Replacements in a minibinder against a Breznakia PTS IIA component

The binder covered a largely nonpolar patch on the target's helices, the loops beside it, and an acidic tail ending in phenylalanine. The target was the fructoselysine and glucoselysine-specific PTS system IIA component from Breznakia, possibly one domain of it, and the binder was a 90-residue protein with three helices. Nothing was measured in the lab: the structures were predicted, and every outcome was judged from the computed interface.

Target sequence: MRHYIIASHGTFAKGIYESIKIIIGEQENVTIINGYVEDTNIEKQVKDAFDSISDDAEIIALTDVFGGSVNNEFMKCVGKENYYLVTGMNLPLLMQIFLADPSVDIATTLDQITSSVDTAPKFCNKLFEDVNDDDEF

Starting binder: SDREKFARVLEELRAELVAVIKEYRSGLTHGDILGLLITVAGFVDKVMEFFRRNGGRFSPADERRVREFKERVREKMLRKIAAAIRAAAQ

Backbone model:
Amino acid sequence: MRHYIIASHGTFAKGIYESIKIIIGEQENVTIINGYVEDTNIEKQVKDAFDSISDDAEIIALTDVFGGSVNNEFMKCVGKENYYLVTGMNLPLLMQIFLADPSVDIATTLDQITSSVDTAPKFCNKLFEDVNDDDEF
Amino acid sequence: SDREKFARVLEELRAELVAVIKEYRSGLTHGDILGLLITVAGFVDKVMEFFRRNGGRFSPADERRVREFKERVREKMLRKIAAAIRAAAQ
């Protein structure tokens, strides 16, 4: 069973998950960590999250920024079995992760998704607008 | 209330569109899935805007119109899925 931890400085984790729910609906097995909002002890917040998750779960941790203190806490667990960490999260990244085929190995899935140009930010001023892909109500 | 009915219908229809993706995702690339999810987001956007411009009213006729729109979006998604499967088969 996959369990997702979404963690950030501030309430970004809550906010991005709210966007996920609007598009794909409520997800099972999700833990949100909004770091530095009320509690400044990020180490304890992360430990409490891991303690709340079944030992049998595959844990996919999703963090805001590489090199930040939130991600650094999750880096401590990299290398453990059934633990996967992706940083630099954005909405396209999370949508693809939550909707990925669960029958495909998670490491393969995450490598494919994080390597895709589809998850990268786009500088739209350099793009031609897609003509007429809008659904008319 | 009209707001409560609207919220329930929107959730139902959004869930139905997402279920189409889940049904076919084993035959799709991650990029195909993302494109379909963007289509679902567009559906939500248009229906939310309709409700707002309708002054928060949601009559039975409004509900029929939204359900018809959902069916058009569903068919568009199925066409995209078919095209993606054909492209994978060459």
């Amino acid at each position: 069973m996959r369990h997702y931890i979404i963690a950030s400085h501030g309430t970004f984790a809550k906010g991005i998950y709210e966007s996920i729910k609007i598009i794909i609906g409520e997800q099972e097995n999700v833990t949100i960590i909004n770091g530095y909002v009320e509690d400044t002890n990020i180490e304890k917040q992360v430990k409490d999250a891991f303690d709340s998750i079944s030992d049998d779960a595959e844990i996919i941790a999703l963090t805001d920024v590489f090199g930040g203190s939130v991600n650094n806490e999750f880096m401590k667990c990299v290398g453990k079995e059934n633990y996967y960490l992706v940083t630099g999260m954005n909405l396209p990244l999370l949508m693809q992760i939550f909707l990925a085929d669960p029958s495909v190995d998670i490491a393969t899935t995450l490598d494919q998704i994080t390597s895709s140009v589809d998850t990268a930010p786009k500088f739209c001023n350099k793009l031609f607008e897609d003509v007429n892909d809008d659904d008319e109500f | 209330s009209d707001r409560e009915k609207f919220a329930r219908v929107l959730e139902e229809l959004r869930a139905e569109l997402v279920a189409v993706i889940k049904e076919y995702r084993s035959g799709l690339t991650h990029g195909d899935i993302l494109g379909l999810l963007i289509t679902v987001a567009g559906f939500v956007d248009k229906v939310m805007e309709f409700f707002r411009r309708n002054g928060g009213r949601f009559s039975p006729a409004d509900e029929r119109r939204v359900r018809e729109f959902k069916e058009r979006v569903r068919e568009k998604m199925l066409r995209k899925i078919a095209a993606a499967i054909r492209a994978a088969a060459q």

Replacements always refer to the binder. Each trial was built on the running best and compared with it, beginning with the starting design.

Trial 1 combined I21->W + A41->W + K46->N. In helix 1, I21 had grazed target L99, while in helix 2, A41 had rested on target I23 and K46 had formed a salt bridge with target D134. The variant ranked far worse. It could not be placed on the target with confidence. Crowding by the tryptophans and loss of the charge pair were both plausible causes, but they could not be separated.

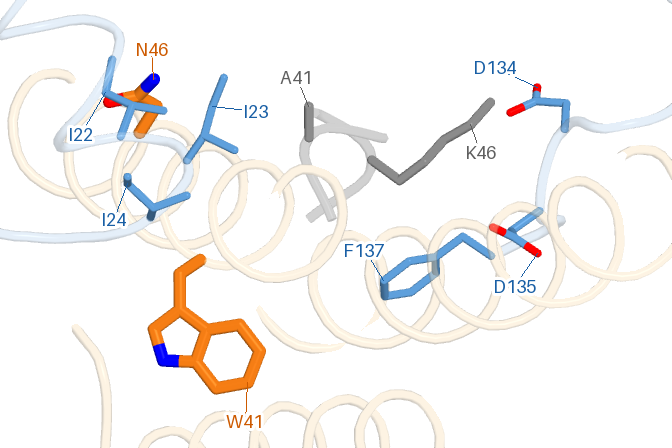
K46->N and A41->W near target I23 and D134, overlaid on the earlier pose, with old side chains gray, new ones orange and target residues blue. In every panel, a dashed line is a polar contact in that particular model; some don't hold up in repeat predictions, and the text doesn't count them.

Trial 2 made V40->I in helix 2, where the valine had only brushed target I23. The ranking was essentially unchanged, and valine stayed. Isoleucine made the same faint contact, suggesting that its extra carbon found little to cover. Binder R14 lost its hydrogen bond to the backbone of target I24 at no evident cost.

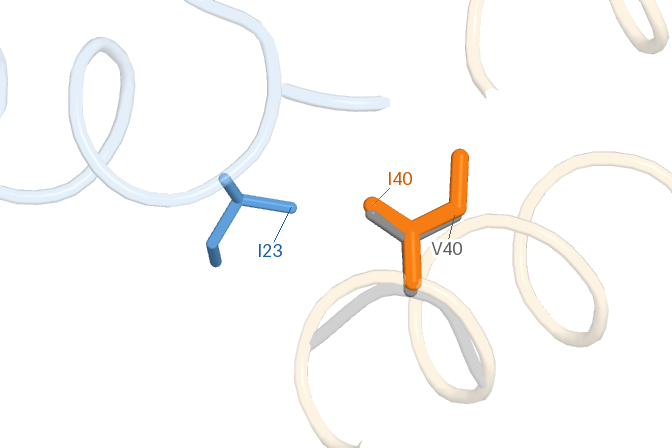
V40->I beside target I23.

Trial 3 tested R14->E in helix 1. The arginine had lain against target I23 and donated a hydrogen bond to the backbone of I24. This design underperformed badly in silico. No reliable pose emerged. Glutamate is shorter and oppositely charged, so it probably could neither cover I23 nor suit the nearby backbone carbonyls.

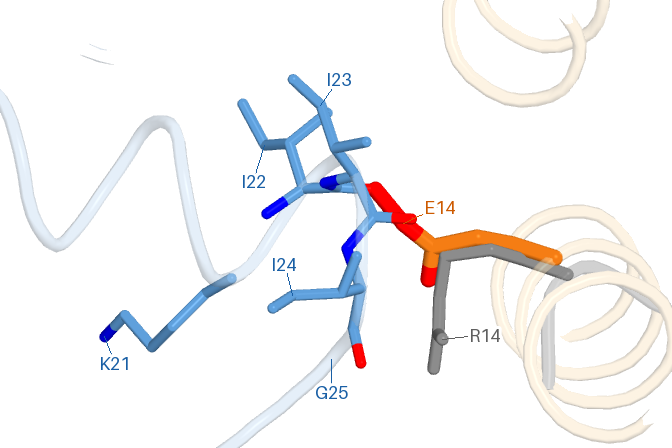
R14->E with target K21 through G25.

Trial 4 introduced M48->R at a helix 2 position that had no steady contact with the target. It outperformed the starting design in silico and became the running best. The arginine only skimmed target I22. Elsewhere, binder I33 gained contact with target L99 and binder K46 with target F137, while binder H30 lost its backbone hydrogen bond to target Q96. A small shift in seating, or added positive charge against an acidic target, may have helped more than the direct contact did.

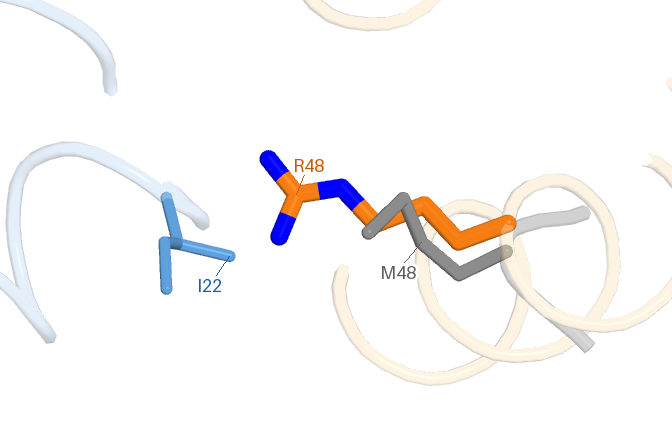
M48->R near target I22.

Trial 5 made L34->K in helix 2, where the leucine had nestled among target P92, M95, Q96 and D118. The result ranked far worse. The prediction no longer settled on a pose. Although D118 offered a possible charge partner, the site was largely nonpolar and probably needed the fit of leucine's branched end, which a slender, charged lysine could not supply.

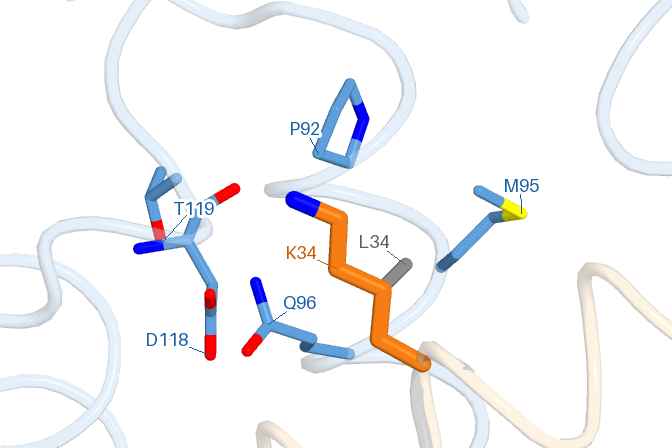
L34->K overlaid on the earlier pose, among target P92, M95, Q96, D118 and T119.

Trial 6 joined I38->V + F69->W + K76->G. I38, in helix 2, had made no lasting target contact. In helix 3, F69 had lain across target D135, E136 and F137, and K76 had formed salt bridges with D133 and D135 and a hydrogen bond to the D133 backbone. The combination underperformed in silico. V38 grazed target M95, but neither W69 nor G76 held the tail, and binder K46, F50 and R65 lost tail contacts too. A looser tail was the likely cause, though no single replacement could be blamed.

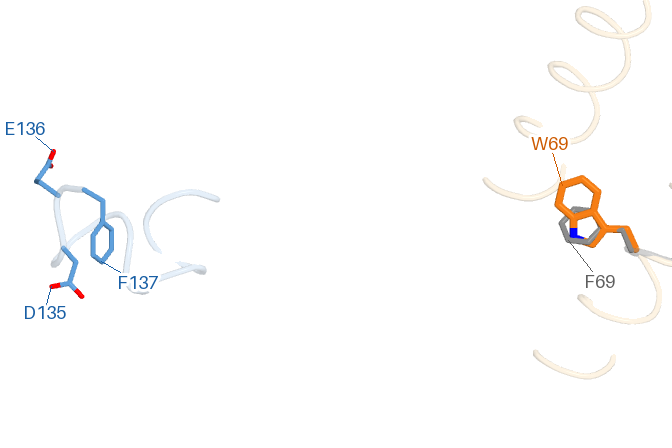
F69->W beside target D135, E136 and F137.

Trial 7 applied R25->A + L37->W + F50->W. From helix 1, R25 had hydrogen-bonded to the backbone of target L99 and A100 and leaned on A100 and D101. In helix 2, L37 had touched target I23, I24, M95 and L99, and F50 had met F137. A far worse ranking followed. The binder's placement became uncertain. Alanine could not make the arginine's hydrogen bonds, and either tryptophan may have been too large for its space.

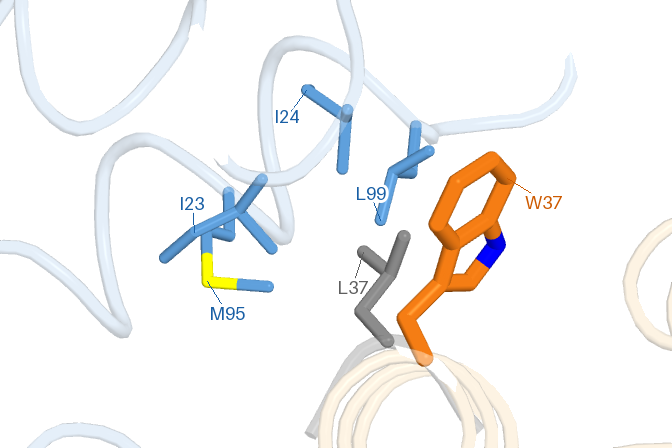
L37->W among target I23, I24, M95 and L99.

Trial 8 changed one helix 2 residue, I38->T, where the isoleucine had not steadily touched the target. The variant ranked worse. Threonine made no steady contact either, yet binder K46 lost target D134 and F137, and binder V73 lost target D135. The effect was presumably indirect. Both valine and threonine at 38 had accompanied a looser tail, so isoleucine's bulk may have supported the binder's helix packing.

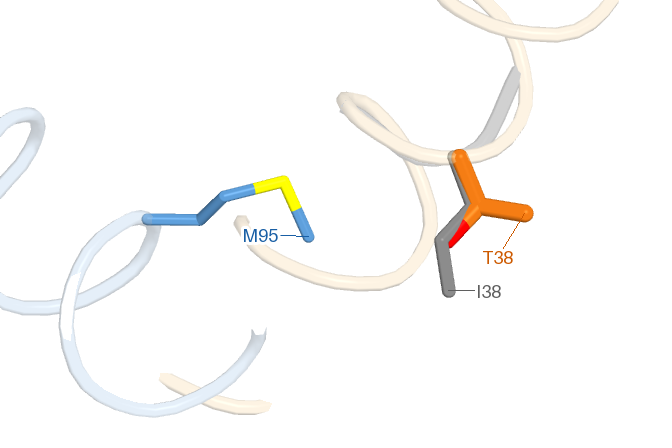
I38->T near target M95.

Trial 9 brought together R25->F + H30->I + R65->Y. R25 had bonded to the backbone of target L99 and A100. H30, in helix 2, had hydrogen-bonded to target Q112 and rested against Q112 and I113, and R65, in helix 3, had touched F137. In silico, this set underperformed by a wide margin. It yielded no trustworthy complex. Neither phenylalanine nor isoleucine has a hydrogen-bonding side chain, which may have mattered at this polar rim, but the individual effects were unresolved.

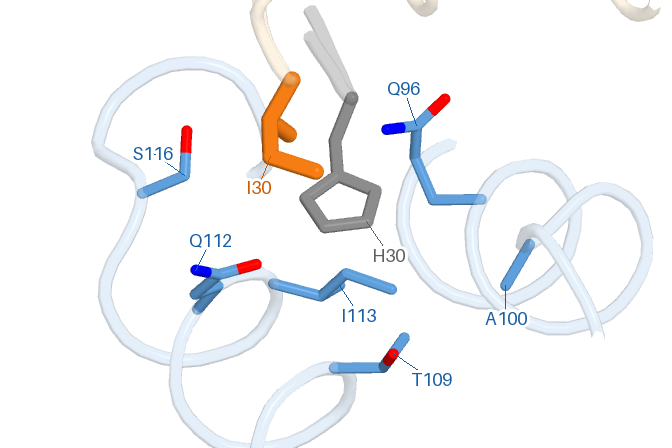
H30->I with target Q96, Q112, I113 and their neighbours.

Trial 10 made K46->E + V66->R + F69->Q. All these positions had contacted target F137, with K46 also pairing with D134 and F69 covering D135 and E136. The design ranked far below the running best. Its binding mode was left undefined. Glutamate at 46 would be expected to repel the acidic tail, and polar residues at 66 and 69 in helix 3 would take away the nonpolar seat for F137. Any of these could have contributed.

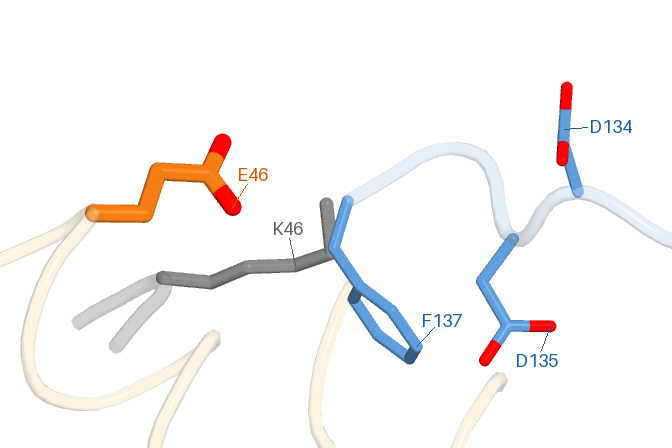
K46->E near target D134, D135 and F137.

Trial 11 combined L34->V + V44->I + K46->H, all in helix 2. L34 had sat among target P92, M95, Q96 and D118, V44 had brushed I22, and K46 had engaged D134 and F137. This variant underperformed heavily in silico. I44 pressed more firmly on target I22, but V34 kept only Q96 and H46 had no steady partner. Binder F69 also slipped off target D135 and E136. The shorter valine and mostly uncharged histidine probably cost more than the new packing returned.

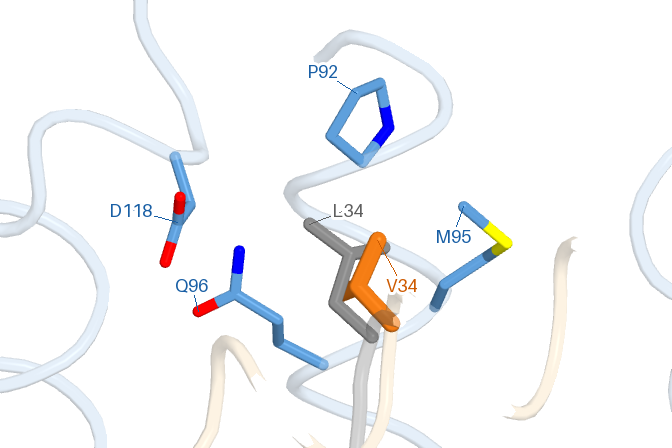
L34->V with target P92, M95, Q96 and D118.

Trial 12 tested F69->A alone, at the helix 3 ring that had spanned target D135, E136 and F137. It ranked far worse. Alanine retained only F137. Binder K46 lost its salt bridge to target D134, K76 its hydrogen bond to the D133 backbone, and L37 its contact with I24. Phenylalanine appeared to be a platform that positioned the tail for other residues. Its particular shape probably counted, since the larger tryptophan had not held the tail in trial 6.

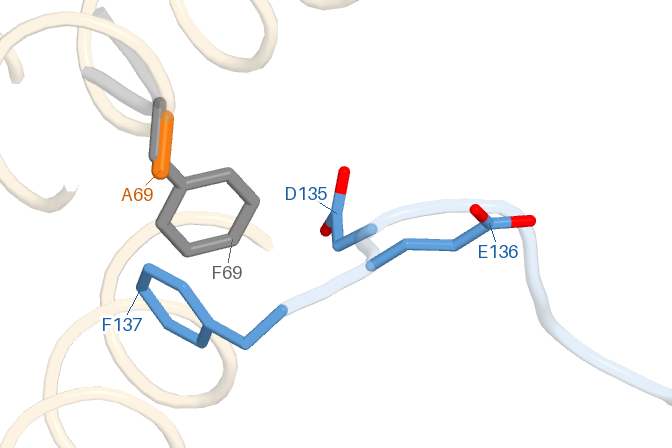
F69->A beside target D135, E136 and F137.

Trial 13 used R25->Q + H30->T + A41->I. R25 had bonded to the backbone of target L99 and A100, H30 had engaged Q112 and I113, and A41 had rested on I23. The ranking was again far worse. Q25 kept just the bond to L99, T30 lay against target Q96 and S116, and I41 still met I23. Binder V18 and G31 gained contacts with target I24 and D118 respectively, but I33 left L99, and L34 left M95 and Q96. Together the replacements seemed to have shifted helix 2 off its nonpolar seat.

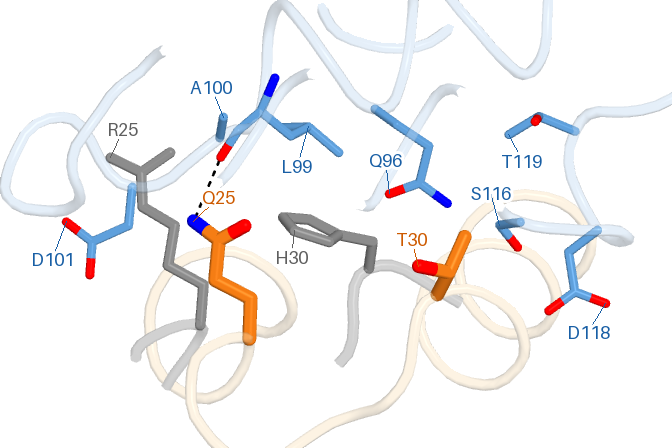
R25->Q and H30->T with target Q96, L99, A100, D101 and S116.

Trial 14 made K22->N in helix 1, where the lysine had lain against target L99. The replacement underperformed in silico. Asparagine scarcely reached L99, and although binder H30 recovered its backbone hydrogen bond to target Q96, that did not compensate. The likely drawback was a short polar side chain, less favorable in a helix, in place of lysine's long hydrocarbon stem.

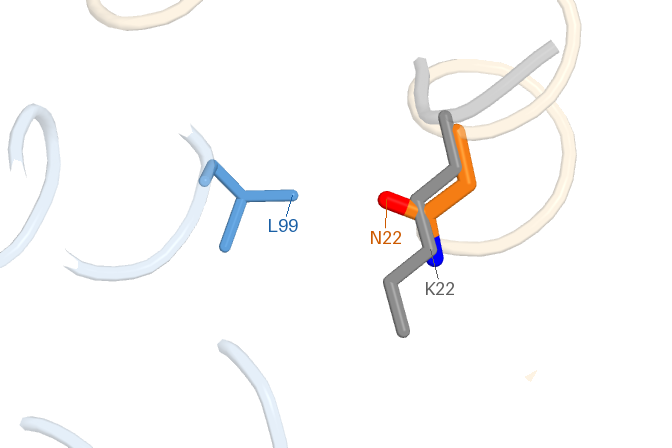
K22->N beside target L99.

Trial 15 joined E12->R + L37->A + V47->S. E12, in helix 1, had lacked a steady target contact. In helix 2, L37 had touched target I23, I24, M95 and L99, and V47 had grazed F137. The variant ranked better and became the running best, with all three replacements carried forward alongside R48. R12 had no steady target partner, A37 only brushed the leucine's former neighbours, and S47 still grazed F137. Binder R14 and V18 gained packing on target I24, while K22 lost L99 and K46 lost F137. A smaller residue at 37 may have let helix 1 settle closer, or the added positive charge may have helped, but neither was tested alone.

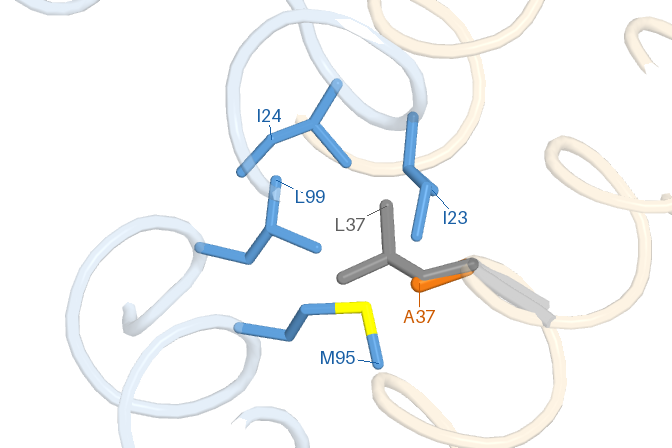
L37->A among target I23, I24, M95 and L99.

Trial 16 applied T39->I + S47->V + P60->E. In helix 2, T39 had skimmed target D135 and S47 had skimmed F137, while P60 in helix 3 had no steady contact. The design ranked level with the running best and was not kept. The new residues touched the target just as little. Since valine had returned at 47 without a net penalty, serine was probably not essential to the previous gain.

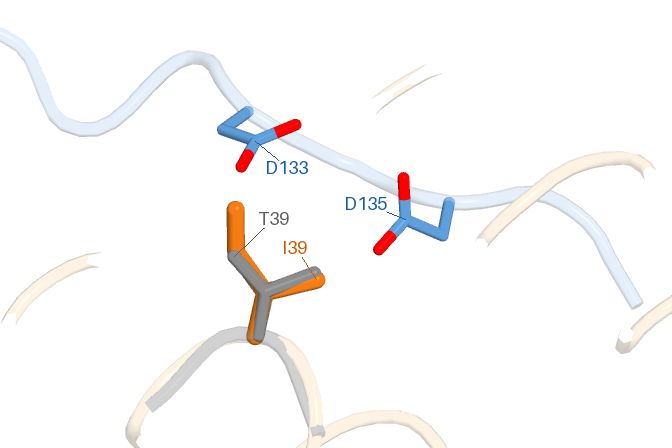
T39->I near target D133 and D135.

Trial 17 tested K22->L in helix 1, where the lysine no longer had a steady target contact. The ranking hardly moved, so lysine remained. Leucine reached target L99 only lightly. Taken with the asparagine result on the earlier design, this suggested that a helix-friendly side chain with some hydrocarbon length was sufficient here.

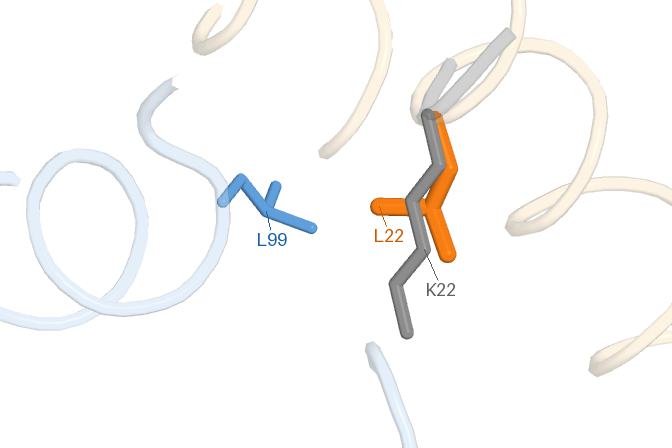
K22->L beside target L99.

Trial 18 made L34->I in helix 2, where leucine still contacted target P92, M95, Q96 and D118. The variant underperformed sharply in silico. Isoleucine kept M95 and Q96 but lost P92 and D118, and binder F69 lost target E136. The two side chains have the same size and similar hydrophobicity, so shape was the probable cause. Like valine, isoleucine branches next to the backbone and apparently could not fill the site as leucine did.

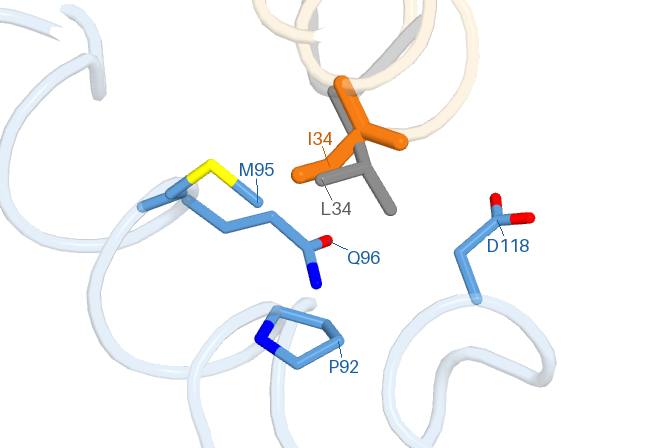
L34->I with target P92, M95, Q96 and D118.

The best design overall came from trial 15 and carried E12->R + L37->A + V47->S + M48->R. It ranked far better than the start, and its interface was predicted with confidence.

Final binder: SDREKFARVLERLRAELVAVIKEYRSGLTHGDILGLAITVAGFVDKSREFFRRNGGRFSPADERRVREFKERVREKMLRKIAAAIRAAAQ

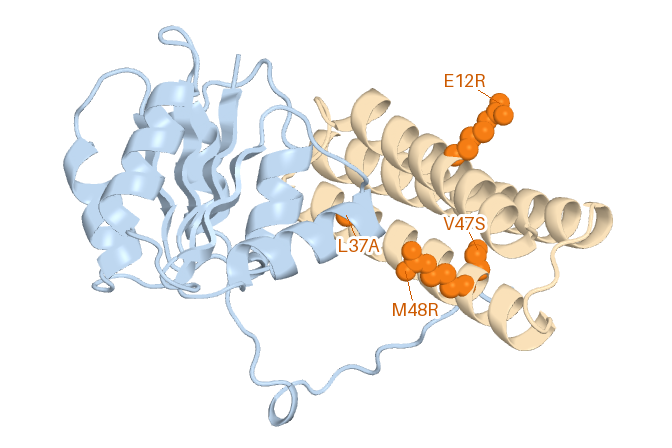
The whole final complex, with the target pale blue, the binder pale orange and side chains that differ from the start as orange spheres.

On the target's helical patch, the predictions favored leucine at binder position 34, against target P92, M95, Q96 and D118, and arginine at 14, over target I23 and I24. Binder V18, I33 and A41 added nonpolar contacts with target I24, L99 and I23 respectively. At the rim, binder R25 hydrogen-bonded to the backbone of target L99 and A100, and H30 to Q112. Designs replacing these two ranked far worse, though always with other changes present.

For the acidic tail, the predictions favored phenylalanine at binder 69, with F50, R65 and V66 around target F137 and a lysine at 76 paired with target D135. Every design that replaced K46 also ranked lower, but that replacement was never isolated and K46 was not among the final steady contacts. Arginine at 48 helped on its own, whereas alanine at 37 and arginine at 12 were supported only within a combination.

The predictions argued against lysine or early-branching residues at 34, glutamate at 14, alanine at 69, threonine at 38 and asparagine at 22. Tryptophan in the interface appeared only in combinations that ranked lower, and extra hydrophobicity at the margins brought no computed gain.